Q: What is the most distinctive feature of this site?

A: The target's own first residue, a methionine at the very start of its chain. It lies exposed in a loop, offering an oily side chain and a polar backbone, with acidic loops and the chain's far end close by. The target is a bacterial DUF3842 family protein, and the binder is a nanobody, a single antibody domain that reaches its target mainly through three loops, CDR1 to CDR3.

Target sequence: MRIAVIDAQGGGLGKVIVERIKQRMPQAEILGLGTNVIATNAMLKAGADRAATGENAIVFNIRNVDVIIGGIGIIAANGMMGEITPKIAEAVSSSEAVKVLIPIGKCNIIIPGSENYTTNELIDKAIWHITQCLPE

Starting nanobody sequence: QVQLVEYGGGSVQAGGYLRLSCVASGSTISTLNMGWYRQAPGKERELVASIFRSGSTKYADSVKGRFTISRDNAKNTVYLQMNSLKPEDTAVYYCAAKPPGAGGETYWGQGTQVTVSS

Q: How does the starting nanobody meet the target?

A: Residues are numbered sequentially along each chain. In CDR2, the binder's F52 rests on the target's M1, D66 and L134, while S56 hydrogen-bonds through its side chain to the backbone of M1. R53 and S54 engage the target's N64, V65, D66 and E96. K58 lies against Q27 and forms a salt bridge with E136, and the backbone of Y59 also bonds to Q27. Elsewhere, the binder's N33, Y37 and K98 meet the target's L134, P135 and C133.

Q: How are the variants judged?

A: By computation alone: both the structures and the binding outcomes are predictions drawn from modelled complexes of the two proteins, not measurements. Each variant is compared with the parent, the best design so far.

## Trial 1: R53K

Q: What happens when the arginine in the middle of CDR2 becomes lysine, mutation R53K?

A: The predicted effect is neutral, and the parent stays. The binder's R53 bonds through its side chain to the backbone of the target's V65, pairs with E96 in a salt bridge and makes a backbone hydrogen bond to D66. K53 keeps only the last of these, and S54 loses its backbone bond to N64. Lysine's positive charge, still near acidic residues, may compensate, though the contacts alone don't explain so even a result.

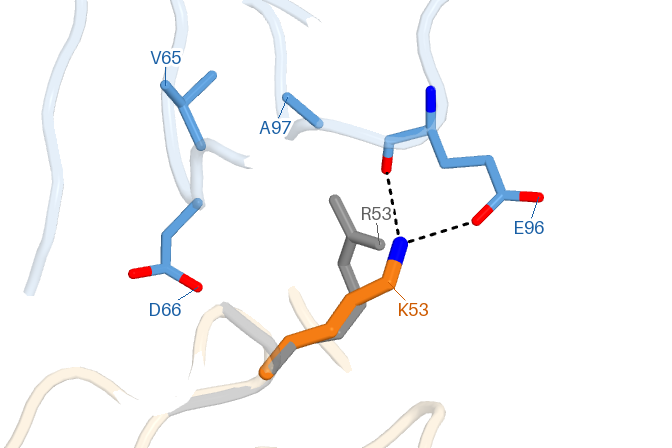
Close-up of R53K, with the old side chain in gray, the new one in orange and the target's V65, D66, E96 and A97 in blue. These views use one predicted model apiece and draw its polar contacts as dashes; only those that persist from model to model count as bonds in the text.

## Trial 2: E105P

Q: What does mutation E105P, glutamate to proline late in CDR3, do?

A: This variant ranks far worse than the parent, which is kept. E105 has no steady contact with the target, and with P105 the model finds no reliable placement. Lost contacts therefore can't explain the drop. Proline's rigidity may disturb the loop, but that is only an inference.

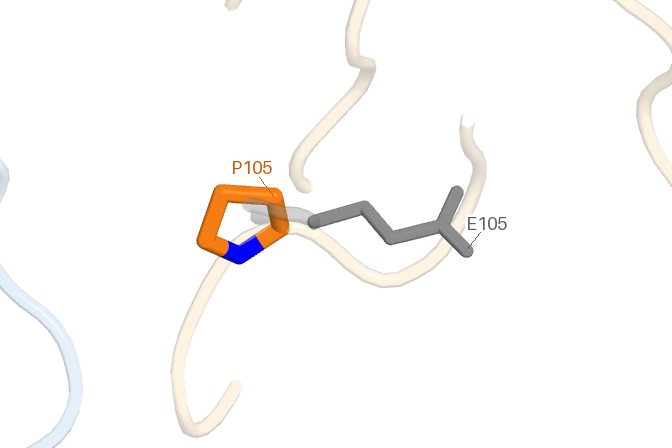
Close-up of E105P, where no target residue is near enough to be drawn.

## Trial 3: S50L

Q: How does the variant fare when S50, at the start of CDR2, becomes leucine, mutation S50L?

A: Computed binding goes down, and the parent remains in place. The parent's S50 makes only slight contact with the target's L134, whereas L50 rests against P135. That gain comes with losses nearby: K58 no longer forms its salt bridge with the target's E136, and the backbone of Y59 gives up its bond to Q27. The larger side chain may be pushing its neighbours out of place.

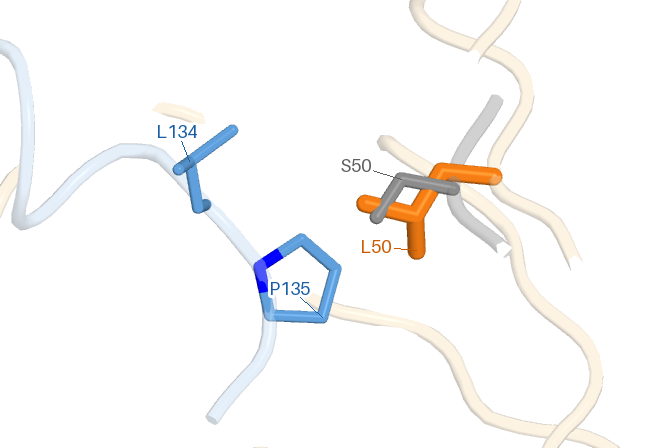
Close-up of S50L beside the target's L134 and P135.

## Trial 4: R53G

Q: And if the CDR2 arginine loses its side chain altogether, mutation R53G?

A: The modelled interface deteriorates badly, so the parent is unchanged. R53 had reached the target's V65, D66 and E96, with a salt bridge to the last. Glycine has no side chain to offer either charge or reach, and the variant's pose is too uncertain to read contacts from. Losing the positive charge beside acidic residues is a likely reason, consistent with lysine having held its rank here.

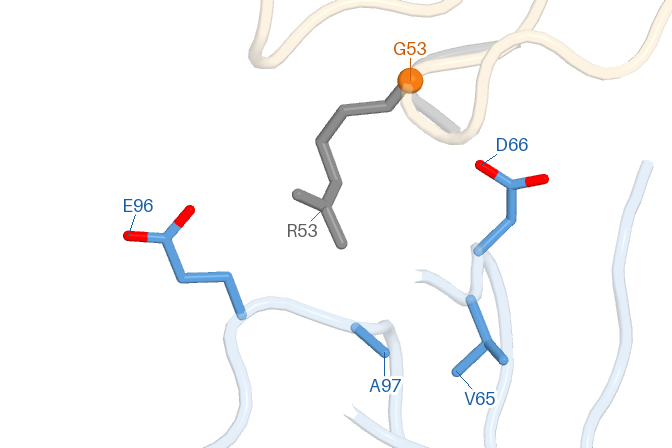
Close-up of R53G, with the target's V65, D66, E96 and A97.

## Trial 5: N33F + F52S + R53Y + P100M

Q: What do four mutations across all three loops do together: N33F + F52S + R53Y + P100M?

A: The predicted effect is strongly negative, and the parent stands. In the parent, N33 packs against the target's L134, F52 covers M1, D66 and L134, R53 holds V65, D66 and E96, and P100 just reaches V98. None of the replacements has a dependable modelled position. The set removes an aromatic ring at 52 and a positive charge at 53, either of which could hurt, but the trial can't say which mutation matters most.

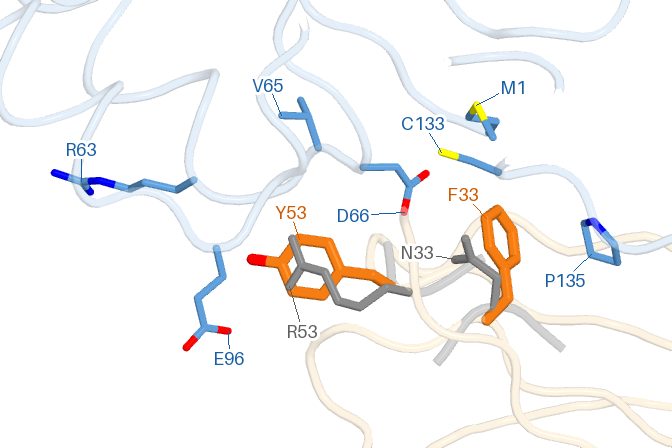
Close-up of R53Y and N33F, with the target's M1, R63, V65, D66, E96, C133 and P135.

## Trial 6: I29V

Q: What follows from trimming an oily CDR1 residue slightly, mutation I29V?

A: The variant ranks better and becomes the new parent, carrying V29 forward. Neither I29 nor V29 has a steady contact with the target, so the contacts don't explain the gain. Valine is a little smaller than isoleucine and just as oily; any benefit may come indirectly, through the nanobody itself.

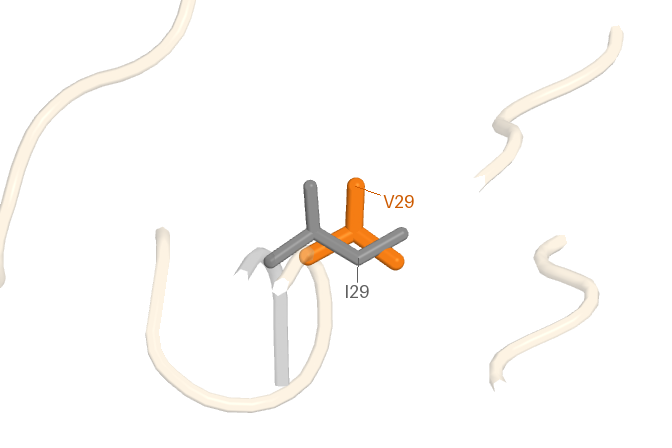
Close-up of I29V, where no target residue is near enough to be drawn.

## Trial 7: S56L

Q: What is the effect of swapping a small polar CDR2 residue for an oily one, mutation S56L?

A: Computed binding goes down sharply, leaving the parent as it was. The parent's S56 lies against the target's M1 and hydrogen-bonds through its side chain to that residue's backbone. Leucine's side chain can't form hydrogen bonds, which probably costs this anchor, although the variant's own pose is too uncertain to show what replaces it.

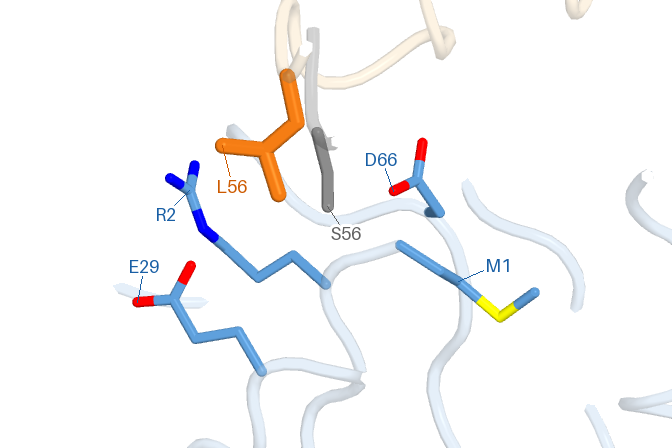
Close-up of S56L, with the target's M1, R2, E29 and D66.

## Trial 8: Y59L

Q: Does the ring at the end of CDR2 matter, as tested by mutation Y59L?

A: The variant ranks level with the parent, which is retained. Y59 meets the target's Q27 through a backbone hydrogen bond, not through its ring. L59 makes only faint contact with Q27, and S54 loses its backbone bond to N64. The even result suggests that the tyrosine side chain contributes little here, though it is surprising that the lost bonds carry no visible cost.

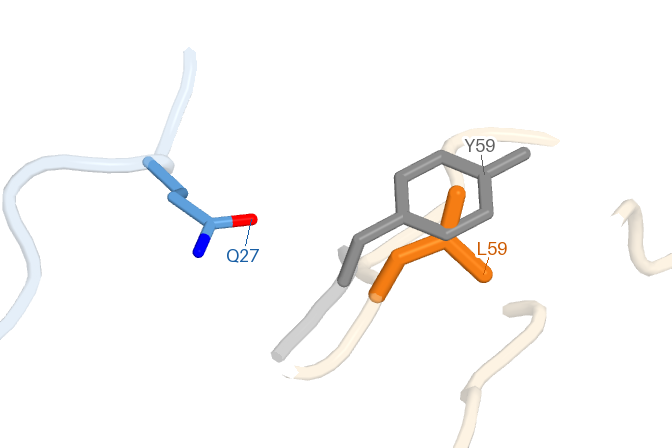
Close-up of Y59L beside the target's Q27.

## Trial 9: T106H

Q: What does a histidine bring near the end of CDR3, mutation T106H?

A: The modelled interface deteriorates greatly, and the parent is kept. Yet H106 gains contacts: where T106 rests on the target's P135, the histidine lies against E136 and its side chain bonds to that residue's backbone. The binder's Y37 also turns to E136, while N33 loses its packing on L134. The larger ring may force this rearrangement, and the new bonds evidently don't repay it in the prediction.

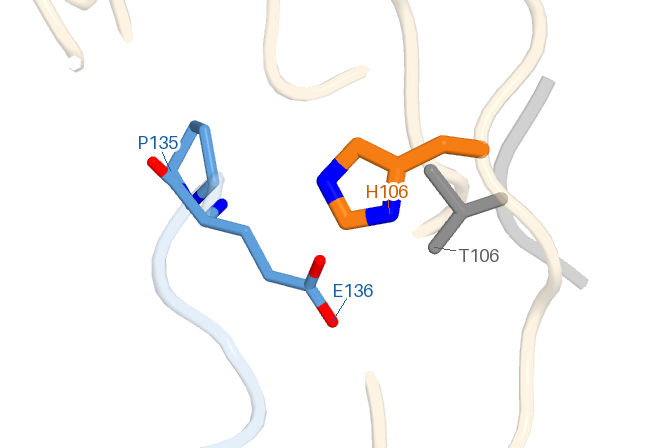
Close-up of T106H beside the target's P135 and E136.

## Trial 10: S54I

Q: What if the serine next to R53 in CDR2 becomes isoleucine, mutation S54I?

A: The predicted effect is heavily negative, so the parent holds. S54 is busy: it lies against the target's R2, N64 and V65, makes backbone bonds to N64 and D66, and adds a side-chain hydrogen bond to D66. Isoleucine can't supply that last bond and is bulkier, a plausible reason for the fall. The variant has no trustworthy pose to confirm it.

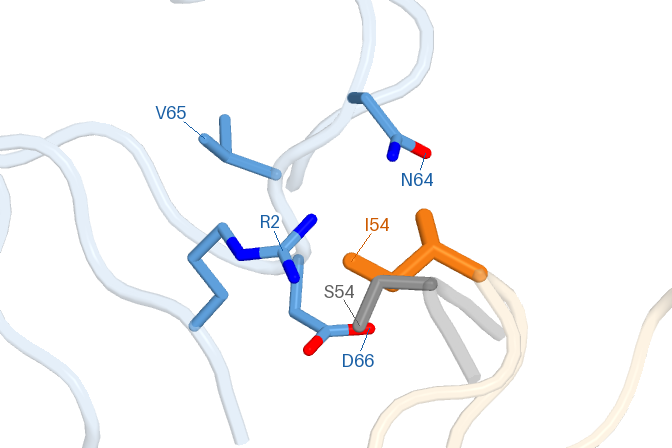
Close-up of S54I, with the target's R2, N64, V65 and D66.

## Trial 11: P100V

Q: How does the variant behave when a CDR3 proline becomes valine, mutation P100V?

A: It ranks worse, and the parent carries on. Seen through contacts alone, this is unexpected: P100 only grazes the target's V98, while V100 settles firmly against it. The contacts don't explain the loss. More oily contact at one point is evidently no guarantee of better predicted binding.

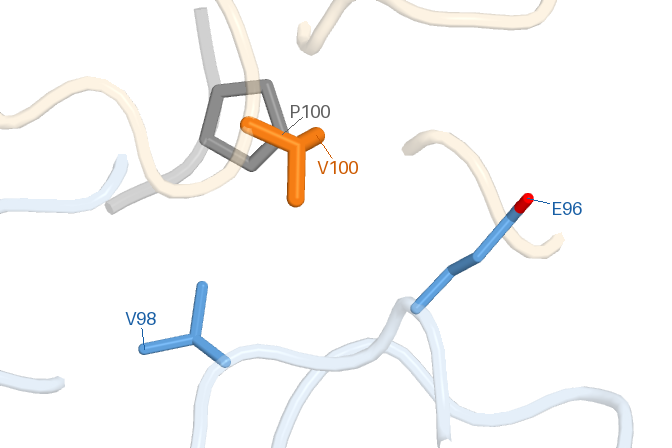
Close-up of P100V beside the target's E96 and V98.

## Trial 12: S50R + S56N + Y59D + P100S

Q: What do four polar replacements do together: S50R + S56N + Y59D + P100S?

A: Computed binding goes down by a large margin, and the parent doesn't change. Its S56 had held the target's M1, the backbone of Y59 had bonded to Q27, and S50 and P100 had only light contacts with L134 and V98. No new residue is placed with confidence. Both S50R and S56N add bulk, which may crowd the site, but the blame can't be divided among the four.

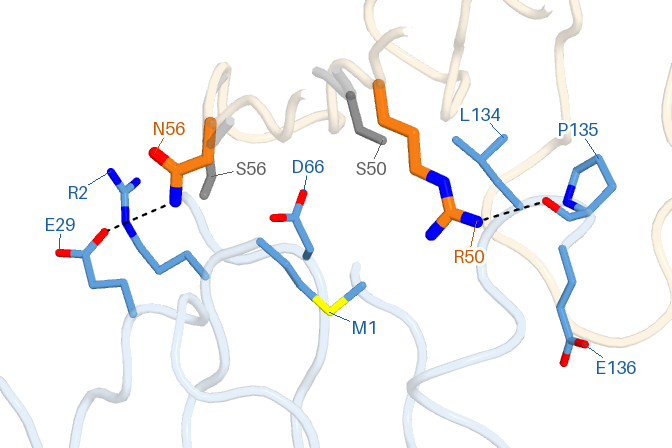
Close-up of S56N and S50R, with the target's M1, R2, E29, D66, L134, P135 and E136.

## Trial 13: K58Q

Q: What happens when a charged CDR2 residue becomes neutral but stays polar, mutation K58Q?

A: The modelled interface improves, and this variant becomes the parent, now with V29 and Q58. In the previous parent, K58 lay against the target's Q27, without the salt bridge to E136 seen at the start. Q58 keeps the Q27 contact and adds a side-chain hydrogen bond to the backbone of M1. That extra bond is a reasonable explanation for the gain.

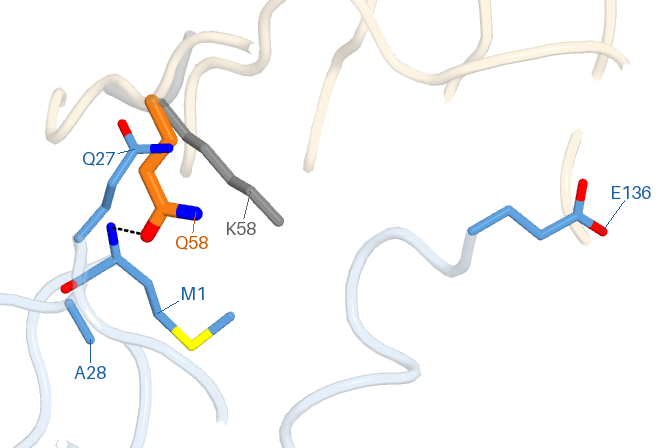
Close-up of K58Q, with the target's M1, Q27, A28 and E136.

## Trial 14: T106F

Q: Does an oily ring suit the end of CDR3, as in mutation T106F?

A: This variant ranks far worse, so the parent with Q58 remains. T106 makes slight contact with the target's P135, and F106 rests on it more fully. Closer contact doesn't rescue the prediction. Phenylalanine, like the histidine tried here before, is much larger than threonine, so size may be the problem.

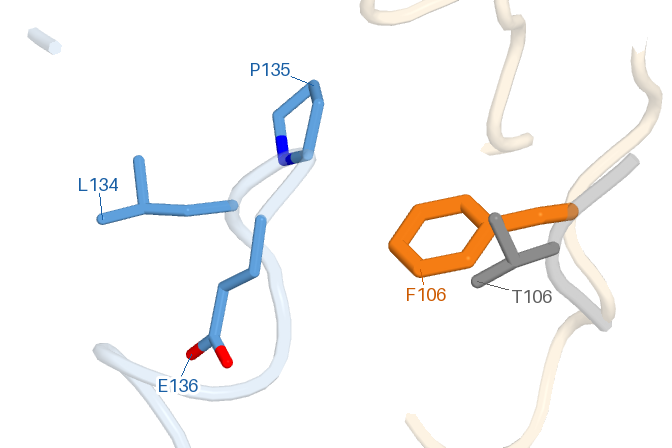
Close-up of T106F, with the target's L134, P135 and E136.

## Trial 15: G101L

Q: What does adding a side chain to a CDR3 glycine do, mutation G101L?

A: The predicted effect is severely negative, and the parent stays put. G101 only brushes the target's V98, and L101 has no steady contact at all. The binder's Y37 gains a side-chain bond to the backbone of E136, without visible benefit. Leucine's bulk may not fit where glycine, the smallest residue, sat.

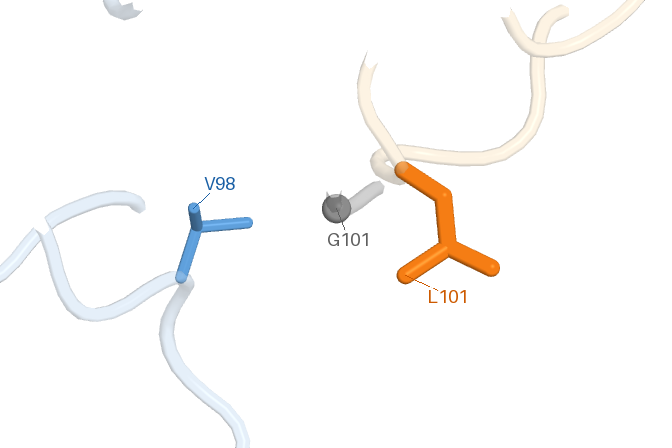
Close-up of G101L beside the target's V98.

## Trial 16: N33R + G35K + S54F + S56R

Q: What do four larger residues do together: N33R + G35K + S54F + S56R?

A: Computed binding goes down steeply, and the parent survives. There, N33 bonds through its side chain to the backbone of the target's C133 and packs on L134, S54 holds D66, S56 holds M1, and G35 lightly meets L134. The replacements have no reliable pose. Bulk added at four places may crowd the interface, but no single mutation can be held responsible.

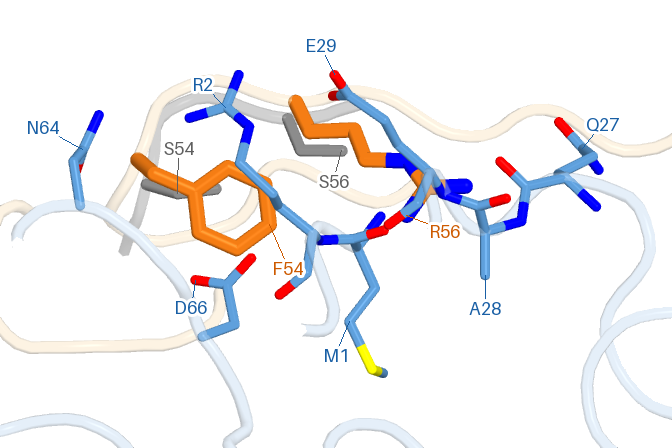
Close-up of S54F and S56R, laid onto the earlier design's pose, with the target's M1, R2, Q27, A28, E29, N64 and D66.

## Trial 17: M34I

Q: What if one oily CDR1 residue replaces another, mutation M34I?

A: The predicted effect is negligible, and the parent is retained. Both M34 and I34 make only slight contact with the target's L134. The two side chains are similarly oily and not far apart in size, which fits the flat result.

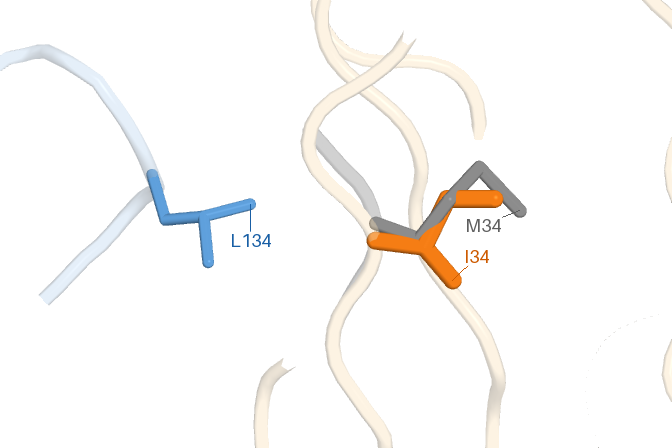
Close-up of M34I beside the target's L134.

## Trial 18: T28S + Y59H + A102P + T106V

Q: What do four mutations spread over the three loops do together: T28S + Y59H + A102P + T106V?

A: The variant ranks better and becomes the parent, with all four changes carried forward. H59 keeps the backbone bond to the target's Q27 that Y59 made. V106 packs on P135, which T106 had only touched lightly. Positions 28 and 102 have no steady target contact before or after. Valine's compact, oily side chain may suit P135, but the gain belongs to the set, not to any one member.

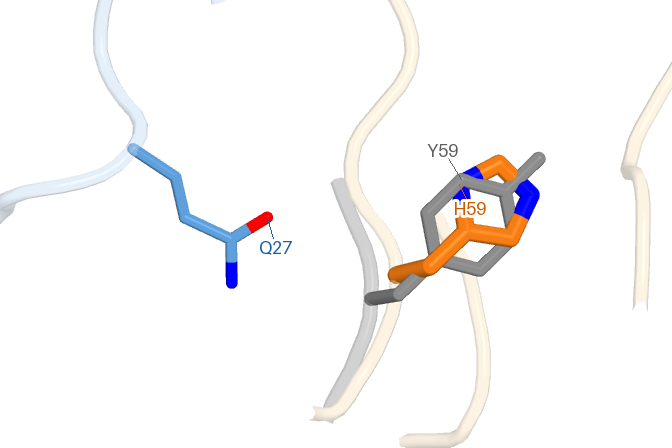
Close-up of Y59H beside the target's Q27.

## The final design

Q: Which design is best overall, and how does it differ from the start?

A: It is the variant from the last trial, which combines I29V, K58Q, T28S, Y59H, A102P and T106V, and it ranks far better than the starting nanobody. Its modelled interface is confident. The binder's S56 and Q58 both bond to the backbone of the target's M1, R53 and S54 hold V65 and D66, and V106 lies against P135. K98 now bonds through its side chain to the backbone of Q132.

Final nanobody sequence: QVQLVEYGGGSVQAGGYLRLSCVASGSSVSTLNMGWYRQAPGKERELVASIFRSGSTQHADSVKGRFTISRDNAKNTVYLQMNSLKPEDTAVYYCAAKPPGPGGEVYWGQGTQVTVSS

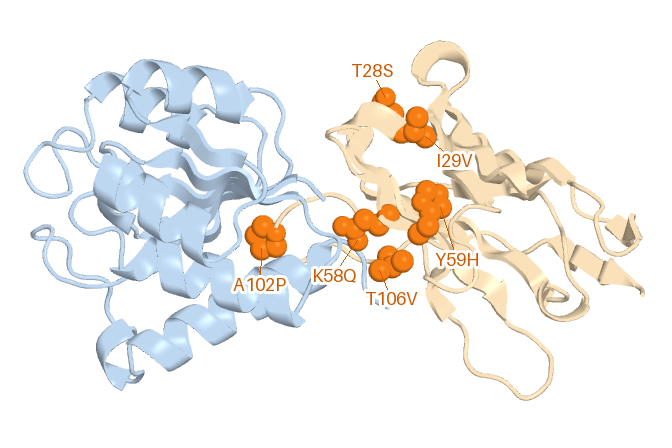
The whole final complex, with the target in pale blue, the binder in pale orange and the side chains that differ from the start as orange spheres.

## What this target wants from a binder

Q: Which positions carry the interface, and what do they need?

A: Mostly CDR2. At 53, the predictions favor a long, positively charged side chain near the target's D66 and E96: lysine matches arginine, while glycine falls far behind. At 54 and 56, they favor small serines that can hydrogen-bond, to D66 and to the backbone of M1 respectively; an oily replacement alone at either does great harm. At 58, neutral, polar glutamine is preferred to lysine. F52 covers M1 and D66, but its only replacement came within a failed group, so its importance remains likely, not shown.

Q: What about the other loops?

A: At 106, the predictions speak against the large rings of histidine and phenylalanine. Compact valine is promising, though it was tested only within a successful group. N33 and K98 reach the backbone near the target's far end; N33 was changed only in failed groups, and K98 never.

Q: What is best avoided?

A: The predictions disfavor leucine at 50 and 101, valine at 100 and proline at 105. Position 59 looks more tolerant, since leucine there changes little and histidine sits in the best design, although aspartate appeared in a failed group. Two cautions apply throughout: extra contact doesn't always improve the predicted rank, and a change that touches nothing, such as I29V, can still raise it.